Mutating a nanobody against ribosomal protein L29

The target is 50S ribosomal protein L29 from Bacillus weihaiensis, a small protein of the large ribosomal subunit. The site comprises its N-terminal tail and the faces of two helices. The binder is a 123-residue nanobody.

Target sequence: MSYSSIEIKDMNLVSLVELKRRIQVDLAKVDLRLEETPRDSILVSRRSQLAKLYAEVSREQHRRKLVRENVN

Starting nanobody: QVQLVESGGGLVQAGGSLRLSCAASGSIDGDDVMGWYRQAPGKERELVAAISSRGITEYADSVKGRFTISRDNAKNTVYLQMNSLKPEDTAVYYCNFNSIRLSFNRLRIDGYWGKGTPVTVSS

Predicted starting complex, target first:
């Protein structure tokens, strides 16, 4: 039995969809807490990191769409 | 840690059917994706089908319309129904479990693999 850490570029498409959903859930939770404590630097930093990760996943999904279209 | 136990492989005539099963056990959360990959001799391992705990699916183009992936979340078991089998489907089929964890702003995706179950499709 073996396992390994997986990079975004190596994830199957369903895994990317589920990761993106989880990021959206966590962003909503952070945004709700920021309404109560808008200057919490830990929450601000976490929001920024989640937004960057969301963008990275979105770029990978777009890259795969472009590759698929160019093959045909 | 996640352990995977595959079953259902074997020898079948072209045009026949097989049903693969894979049971996952161990430290399982609800953010996971299970699936099947296959590897023929001299070729790279390729995705066949994947399914999330929420029921979102993906299929390789070469198996669409012939293979169906499903899962039983209560048993943490994934199934692959393989119909209209062709000699080109001959491979070792591997169960895959991807654990997706986003904790403390850290992404961790751990992939677990079964031992593989051989499928041979004869003409």
């Amino acid at each position: 039995m073996s396992y390994s850490s997986i990079e975004i570029k190596d994830m199957n498409l369903v895994s990317l969809v589920e990761l993106k959903r989880r990021i959206q859930v966590d962003l909503a939770k952070v945004d709700l807490r920021l309404e109560e404590t808008p200057r919490d630097s830990i929450l601000v930093s976490r929001r920024s990191q989640l937004a960057k990760l969301y963008a990275e996943v979105s770029r990978e999904q777009h890259r795969r769409k472009l590759v698929r279209e160019n093959v045909n | 840690q996640v352990q995977l136990v595959e079953s259902g492989g074997g020898l079948v005539q072209a045009g026949g059917s097989l049903r693969l099963s894979c049971a996952a056990s161990g430290s399982i959360d609800g953010d996971d994706v299970m699936g099947w990959y296959r590897q023929a001799p001299g070729k790279e391992r390729e995705l066949v089908a994947a399914i999330s705990s929420r029921g979102i699916t993906e299929y390789a183009d070469s198996v669409k319309g012939r293979f169906t992936i499903s899962r039983d979340n209560a048993k943490n078991t994934v199934y692959l129904q393989m119909n209209s089998l062709k000699p080109e489907d001959t491979a070792v089929y591997y169960c895959n479990f991807n654990s997706i964890r986003l904790s403390f702003n850290r992404l961790r995706i751990d992939g677990y693999w079964g031992k593989g179950t051989p499928v041979t499709v004869s003409s």

All structures and outcomes here come from computational prediction and may differ from what experiments would show. Numbering is sequential along each chain, without an antibody scheme.

At the start, the nanobody's CDR1 and CDR2 loops cover target Val14, Glu18 and Arg21 on the first helix. CDR3 reaches across target Leu19 and Ile23 to Leu50 and Leu53 on the second helix, then pairs its backbone with the tail at Ser4 and Ile6. Mutations are always in the nanobody, and each variant is compared with the reference, the best design so far.

Variant 1. Ser52Phe with Thr57Trp, both in CDR2, ranks far lower than the starting design. Ser52 hydrogen-bonds to and rests against target Glu18, while Thr57 only grazes target Val14. With both aromatic rings present, no reliable complex is predicted. Crowding against the helix is plausible, but the pair does not reveal which mutation is responsible.

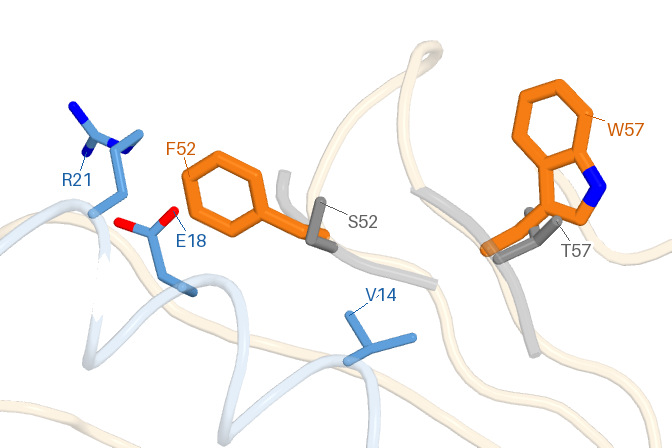
Ser52Phe and Thr57Trp near target Val14, Glu18 and Arg21, with old side chains in gray, new ones in orange and target residues in blue. Each close-up shows one of several predicted models, with close polar atoms joined by dashes; the text follows the consensus of the predictions, so the two can differ.

Variant 2. Arg54Trp in CDR2 is predicted to be deleterious. Arg54 lies against target Arg21, placing like charges close together. Tryptophan removes that repulsion and keeps the packing, but nanobody Ile56 loses its contact with target Val14. The rigid ring may disturb the loop more than the charge relief is worth.

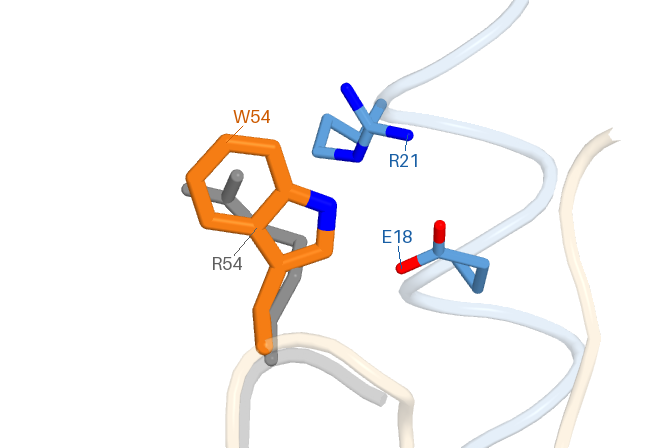
Arg54Trp with target Glu18 and Arg21.

Variant 3. Asn105Gly in CDR3 is predicted to be neutral. Asn105 packs against target Gln49, whereas glycine merely brushes Arg46 and Gln49. The side chain seems to contribute little in this setting, and the reference is unchanged.

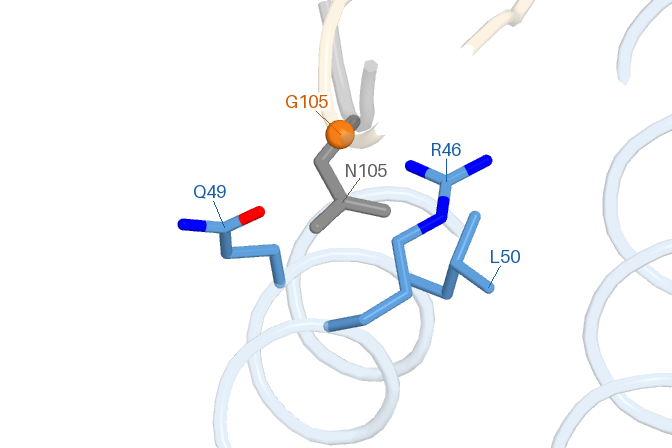
Asn105Gly with target Arg46, Gln49 and Leu50.

Variant 4. Leu102Arg in CDR3 ranks higher and becomes the reference. Leu102 contacts target Arg22, Ile23 and Leu50, while arginine lies along target Arg46 despite their shared charge. Nanobody Leu107 now reaches Arg22 and Ile23, and Ile100 also meets Arg22, though Asp31 loses its salt bridge to target Arg21. The gain probably comes from this repacking of the loop, with Leu107 covering surface that Leu102 has vacated.

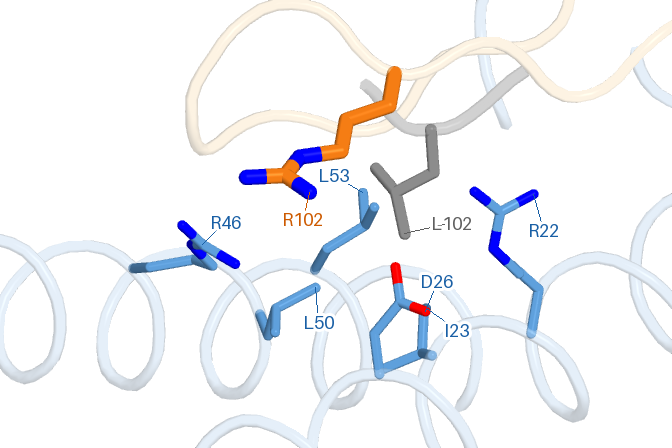
Leu102Arg with target Arg22, Ile23, Asp26, Arg46, Leu50 and Leu53.

Variant 5. Arg54Tyr is predicted to bind worse. In the current reference, Arg54 forms a salt bridge with target Glu18 as well as lying against Arg21. Tyrosine packs against both and hydrogen-bonds to Arg21, but cannot supply the salt bridge. Together with the tryptophan result, this suggests that a flexible, positive side chain suits this charged patch better than an aromatic ring.

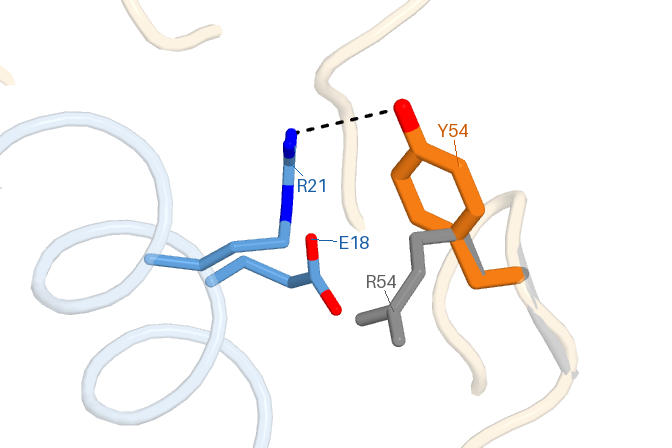
Arg54Tyr with target Glu18 and Arg21.

Variant 6. Ala50Leu in CDR2 with Arg108Asn in CDR3 ranks much lower. The methyl group of Ala50 sits against target Val14, and Arg108 has only a glancing contact with target Ser5. The variant yields no trustworthy binding pose. Leucine may be too large for the space beside Val14, although the two mutations are not separated here.

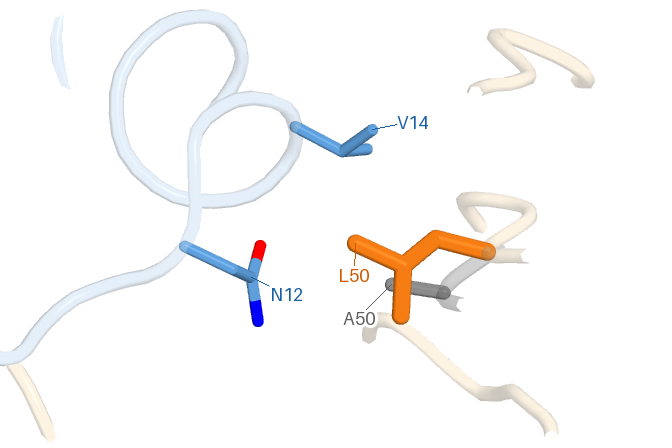
Ala50Leu with target Asn12 and Val14.

Variant 7. Arg108Ile is predicted to be beneficial and is carried forward. Isoleucine, like arginine, hardly reaches target Ser5, and the only new interaction is an unfavorable-looking approach of nanobody Asp31 to target Glu18. The contacts do not explain the gain. One possibility is that a β-branched residue favors the extended backbone with which its neighbor Ile109 pairs to the target's tail.

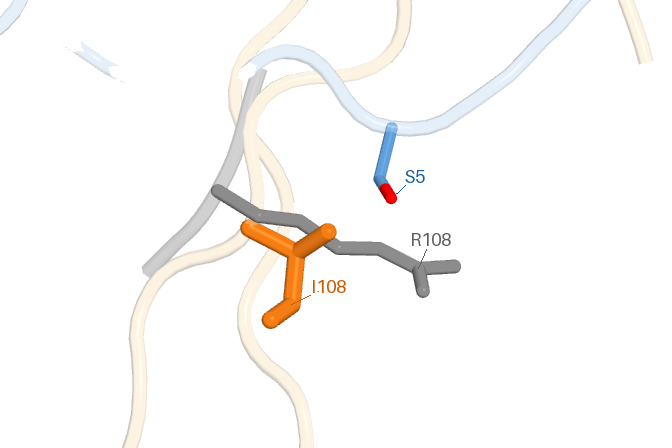
Arg108Ile with target Ser5.

Variant 8. Asn105Gly, now made in the updated reference, ranks lower. Here Asn105 hydrogen-bonds to target Ser45 and packs against Arg46. Glycine gives up both interactions, only skimming Arg46 and Gln49, and nanobody Arg102 comes close to the like charge of target Arg22. A mutation that was neutral earlier apparently becomes costly once the side chain has more to do.

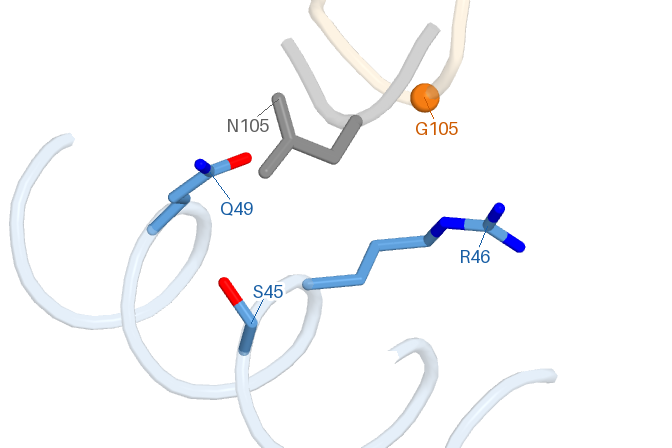
Asn105Gly with target Ser45, Arg46 and Gln49.

Variant 9. Ser52Lys is predicted to be strongly deleterious. Ser52 sits directly against target Glu18, so a positive charge might seem a good match, yet no credible complex is obtained. This single mutation, along with the earlier variant containing Phe52, suggests that there is room here only for a small side chain.

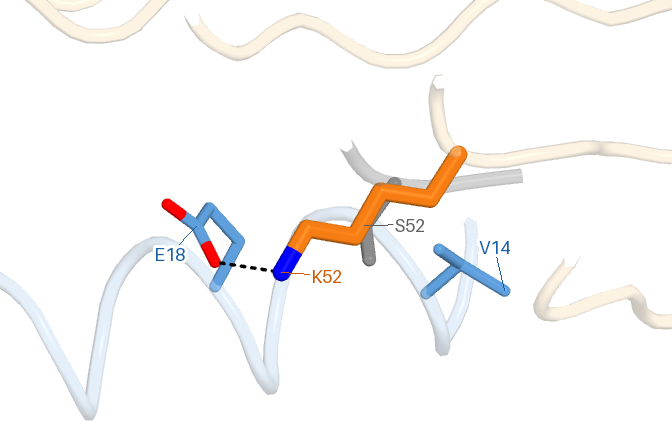
Ser52Lys with target Val14 and Glu18.

Variant 10. Ala50Met with the CDR3 mutation Arg106Lys is predicted to bind worse. Methionine keeps alanine's contact with target Val14 and extends to Asn12, while the hydrogen bond from framework Tyr37 to Asn12 disappears. Arg106 only grazes target Arg46 and Gln49, and lysine grazes just Gln49. Intrusion by methionine near Asn12 is the likelier cause, though it is not tested alone.

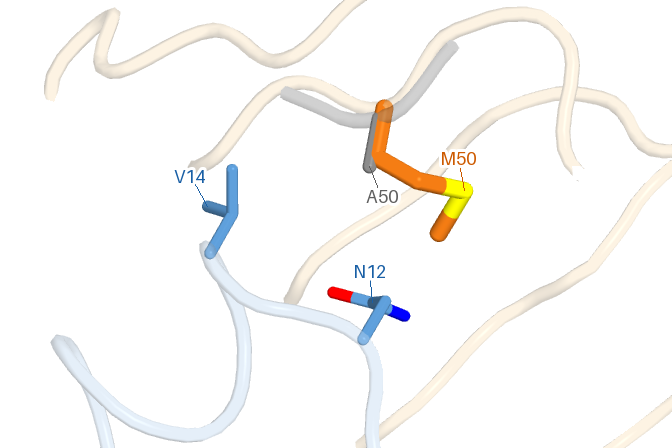
Ala50Met with target Asn12 and Val14.

Variant 11. Gly111Ser in CDR3 leaves the ranking essentially unchanged and is not kept. The backbone hydrogen bond to target Ser4 persists, and serine adds packing against target Ile6, which nanobody Asn98 no longer contacts. Nanobody Phe104 gains a backbone hydrogen bond to target Arg46. These small exchanges appear to balance out.

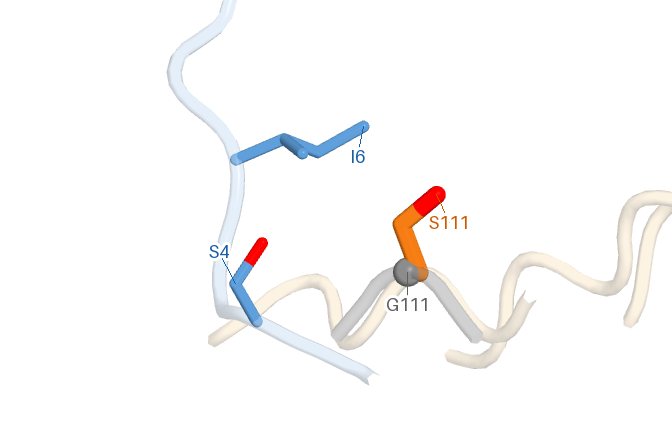
Gly111Ser with target Ser4 and Ile6.

Variant 12. Val33Leu in CDR1 ranks far lower. Val33 nestles among target Val14, Ser15 and Glu18, and with leucine the prediction no longer settles on a dependable pose. Both residues are hydrophobic, so shape is the probable issue: leucine is longer and branches farther from the backbone, which a snug fit against the helix may not allow.

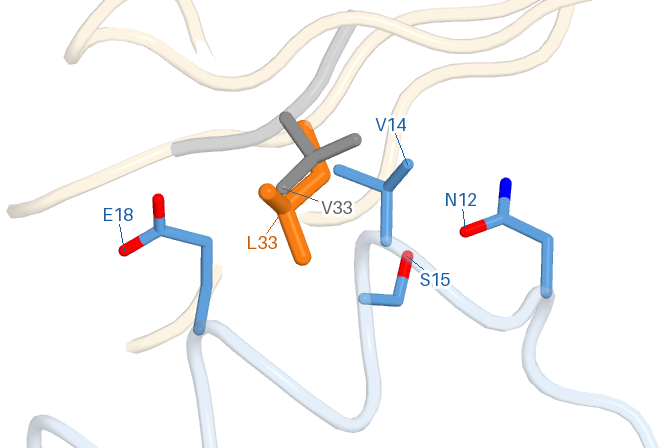
Val33Leu with target Asn12, Val14, Ser15 and Glu18.

Variant 13. Ile56Leu in CDR2 is predicted to be neutral. Leucine retains isoleucine's packing against target Val14 and also reaches Val17. The added contact brings no clear benefit, so Ile56 stays.

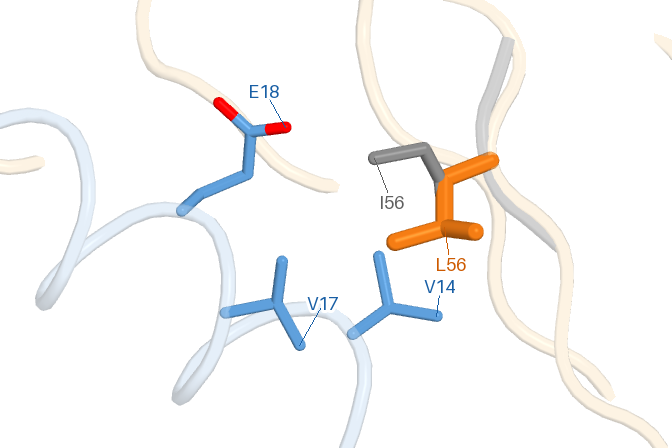
Ile56Leu with target Val14, Val17 and Glu18.

Variant 14. Glu58Asp in CDR2 ranks about level with the reference and is set aside. Glu58 hydrogen-bonds to the backbone of target Leu13 and Val14 at the start of the helix, and packs against Leu13. The shorter aspartate keeps only the packing. Those hydrogen bonds therefore seem dispensable, at least while the negative charge remains.

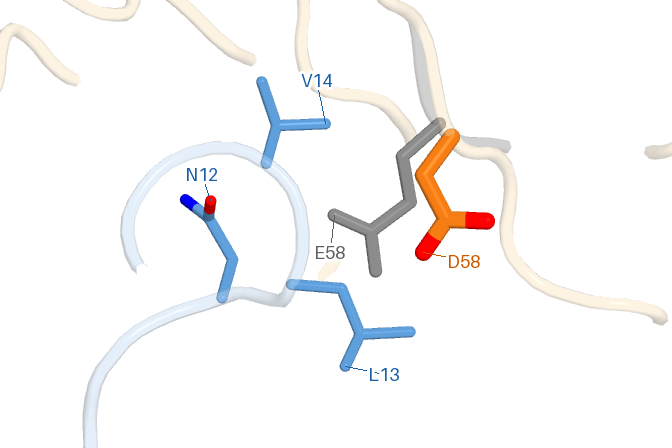
Glu58Asp with target Asn12, Leu13 and Val14.

Variant 15. Ala50Leu with Asn98Gln in CDR3 is predicted to bind much worse. Leucine contacts target Asn12 as well as Val14. Glutamine keeps asparagine's packing against target Ile6 and its hydrogen bond to Ser15, and adds a bond to Asn12. However, framework Tyr37 and Leu47 both lose Asn12, and nanobody Val33 loses target Glu18. Nanobody Arg102 gains a salt bridge to target Asp26 but also nears Arg22. The longer side chains probably push the helix out of its seat, with neither mutation isolated as the cause.

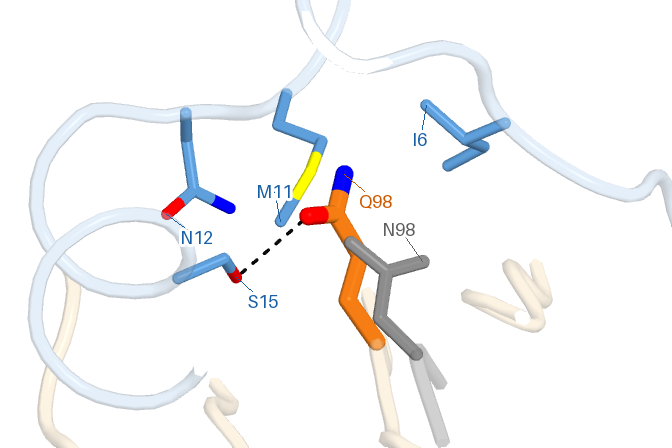
Asn98Gln with target Ile6, Met11, Asn12 and Ser15.

Variant 16. Glu58Ile with Leu107Tyr in CDR3 ranks well below the reference, a large drop. Isoleucine packs against target Leu13 and Val14 without glutamate's hydrogen bonds. Tyrosine keeps leucine's contacts with target Arg22, Ile23, Leu50 and Leu53, adds Leu19 and hydrogen-bonds to Asp26. Nanobody Arg102 also pairs with Asp26 but leaves target Arg46, while Ile100 loses target Arg22 and Asn98 loses target Ile6. The bulky ring may displace its CDR3 neighbors, although losing the charge at position 58 could also matter.

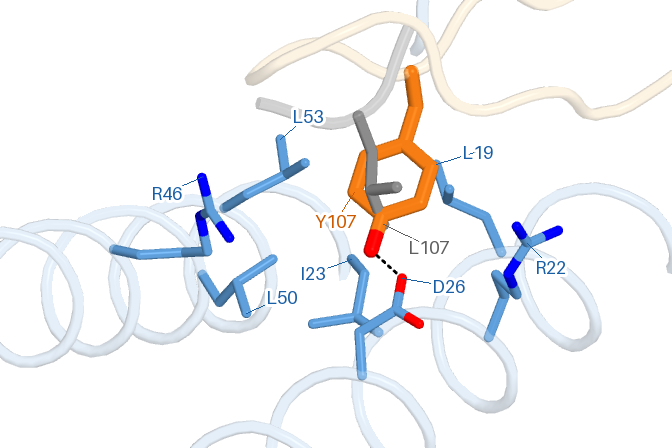
Leu107Tyr with target Leu19, Arg22, Ile23, Asp26, Arg46, Leu50 and Leu53.

Variant 17. Asn105Leu with Ile109Val, both in CDR3, is predicted to bind better and becomes the reference. Leu105 packs against target Ser45 and Arg46, giving up asparagine's hydrogen bond to Ser45. Val109 keeps the backbone bond to target Ile6 and the packing against Met11 and Leu19, but no longer packs against Ile6. Nanobody Phe104 gains a backbone hydrogen bond to Arg46, and Leu107 trades target Leu53 for Leu19. The loop may settle more comfortably across the helices, and the credit belongs to the pair.

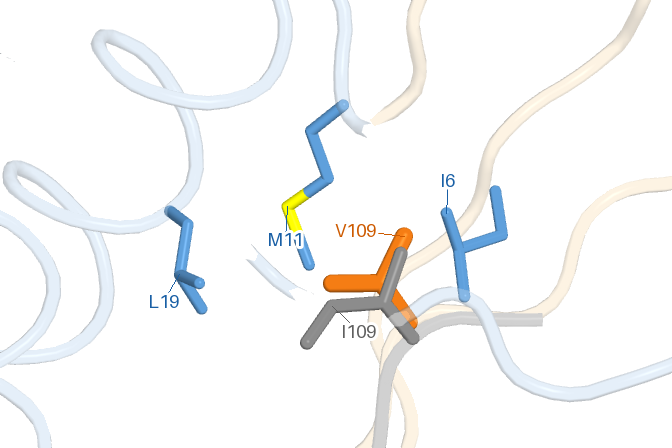
Ile109Val with target Ile6, Met11 and Leu19.

Variant 18. Ile56Phe with Thr57Lys is predicted to make no appreciable difference and is not retained. Phenylalanine extends the packing from target Val14 to Val17, as leucine did, and lysine, like threonine, scarcely contacts Val14. This edge of the interface appears to tolerate larger side chains without rewarding them.

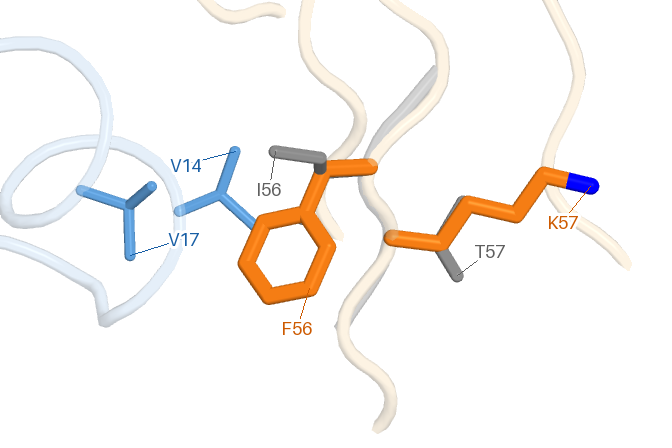
Ile56Phe and Thr57Lys with target Val14 and Val17.

The best design overall is variant 17, which carries Leu102Arg, Asn105Leu, Arg108Ile and Ile109Val, all in CDR3. It ranks far higher than the starting nanobody, and its interface is predicted with confidence.

Final nanobody: QVQLVESGGGLVQAGGSLRLSCAASGSIDGDDVMGWYRQAPGKERELVAAISSRGITEYADSVKGRFTISRDNAKNTVYLQMNSLKPEDTAVYYCNFNSIRRSFLRLIVDGYWGKGTPVTVSS

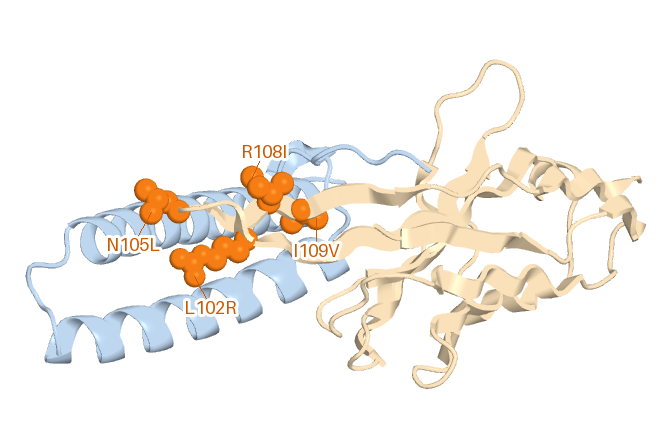
The whole final complex, with the target in pale blue, the nanobody in pale orange and the side chains that differ from the start as orange spheres.

Against target Val14, Ser15 and Glu18, the predictions favor compact nanobody residues: Val33, Ala50 and Ser52. Every variant that enlarges one of them ranks lower, although position 50 is never mutated alone. They also favor leaving room for Tyr37 and Leu47 to meet target Asn12, with Asn98 bonded to Ser15. Beside target Glu18 and Arg21, Arg54 is preferred to an aromatic residue. Position 56 accepts several hydrophobic side chains, and position 58 accepts either acid.

In CDR3, the favored arrangement places aliphatic Ile100, Leu107 and Val109 over the surface around target Leu19, with Arg102 and Leu105 against target Arg46. Isoleucine is preferred to arginine at position 108, and the backbone at positions 109 and 111 pairs with the target's tail. The changes to avoid are extra bulk against the first helix, glycine at position 105 once that residue engages the second helix, and possibly a large ring at position 107. On this target, new contacts are a poor guide to predicted binding when they come at the expense of the surrounding fit.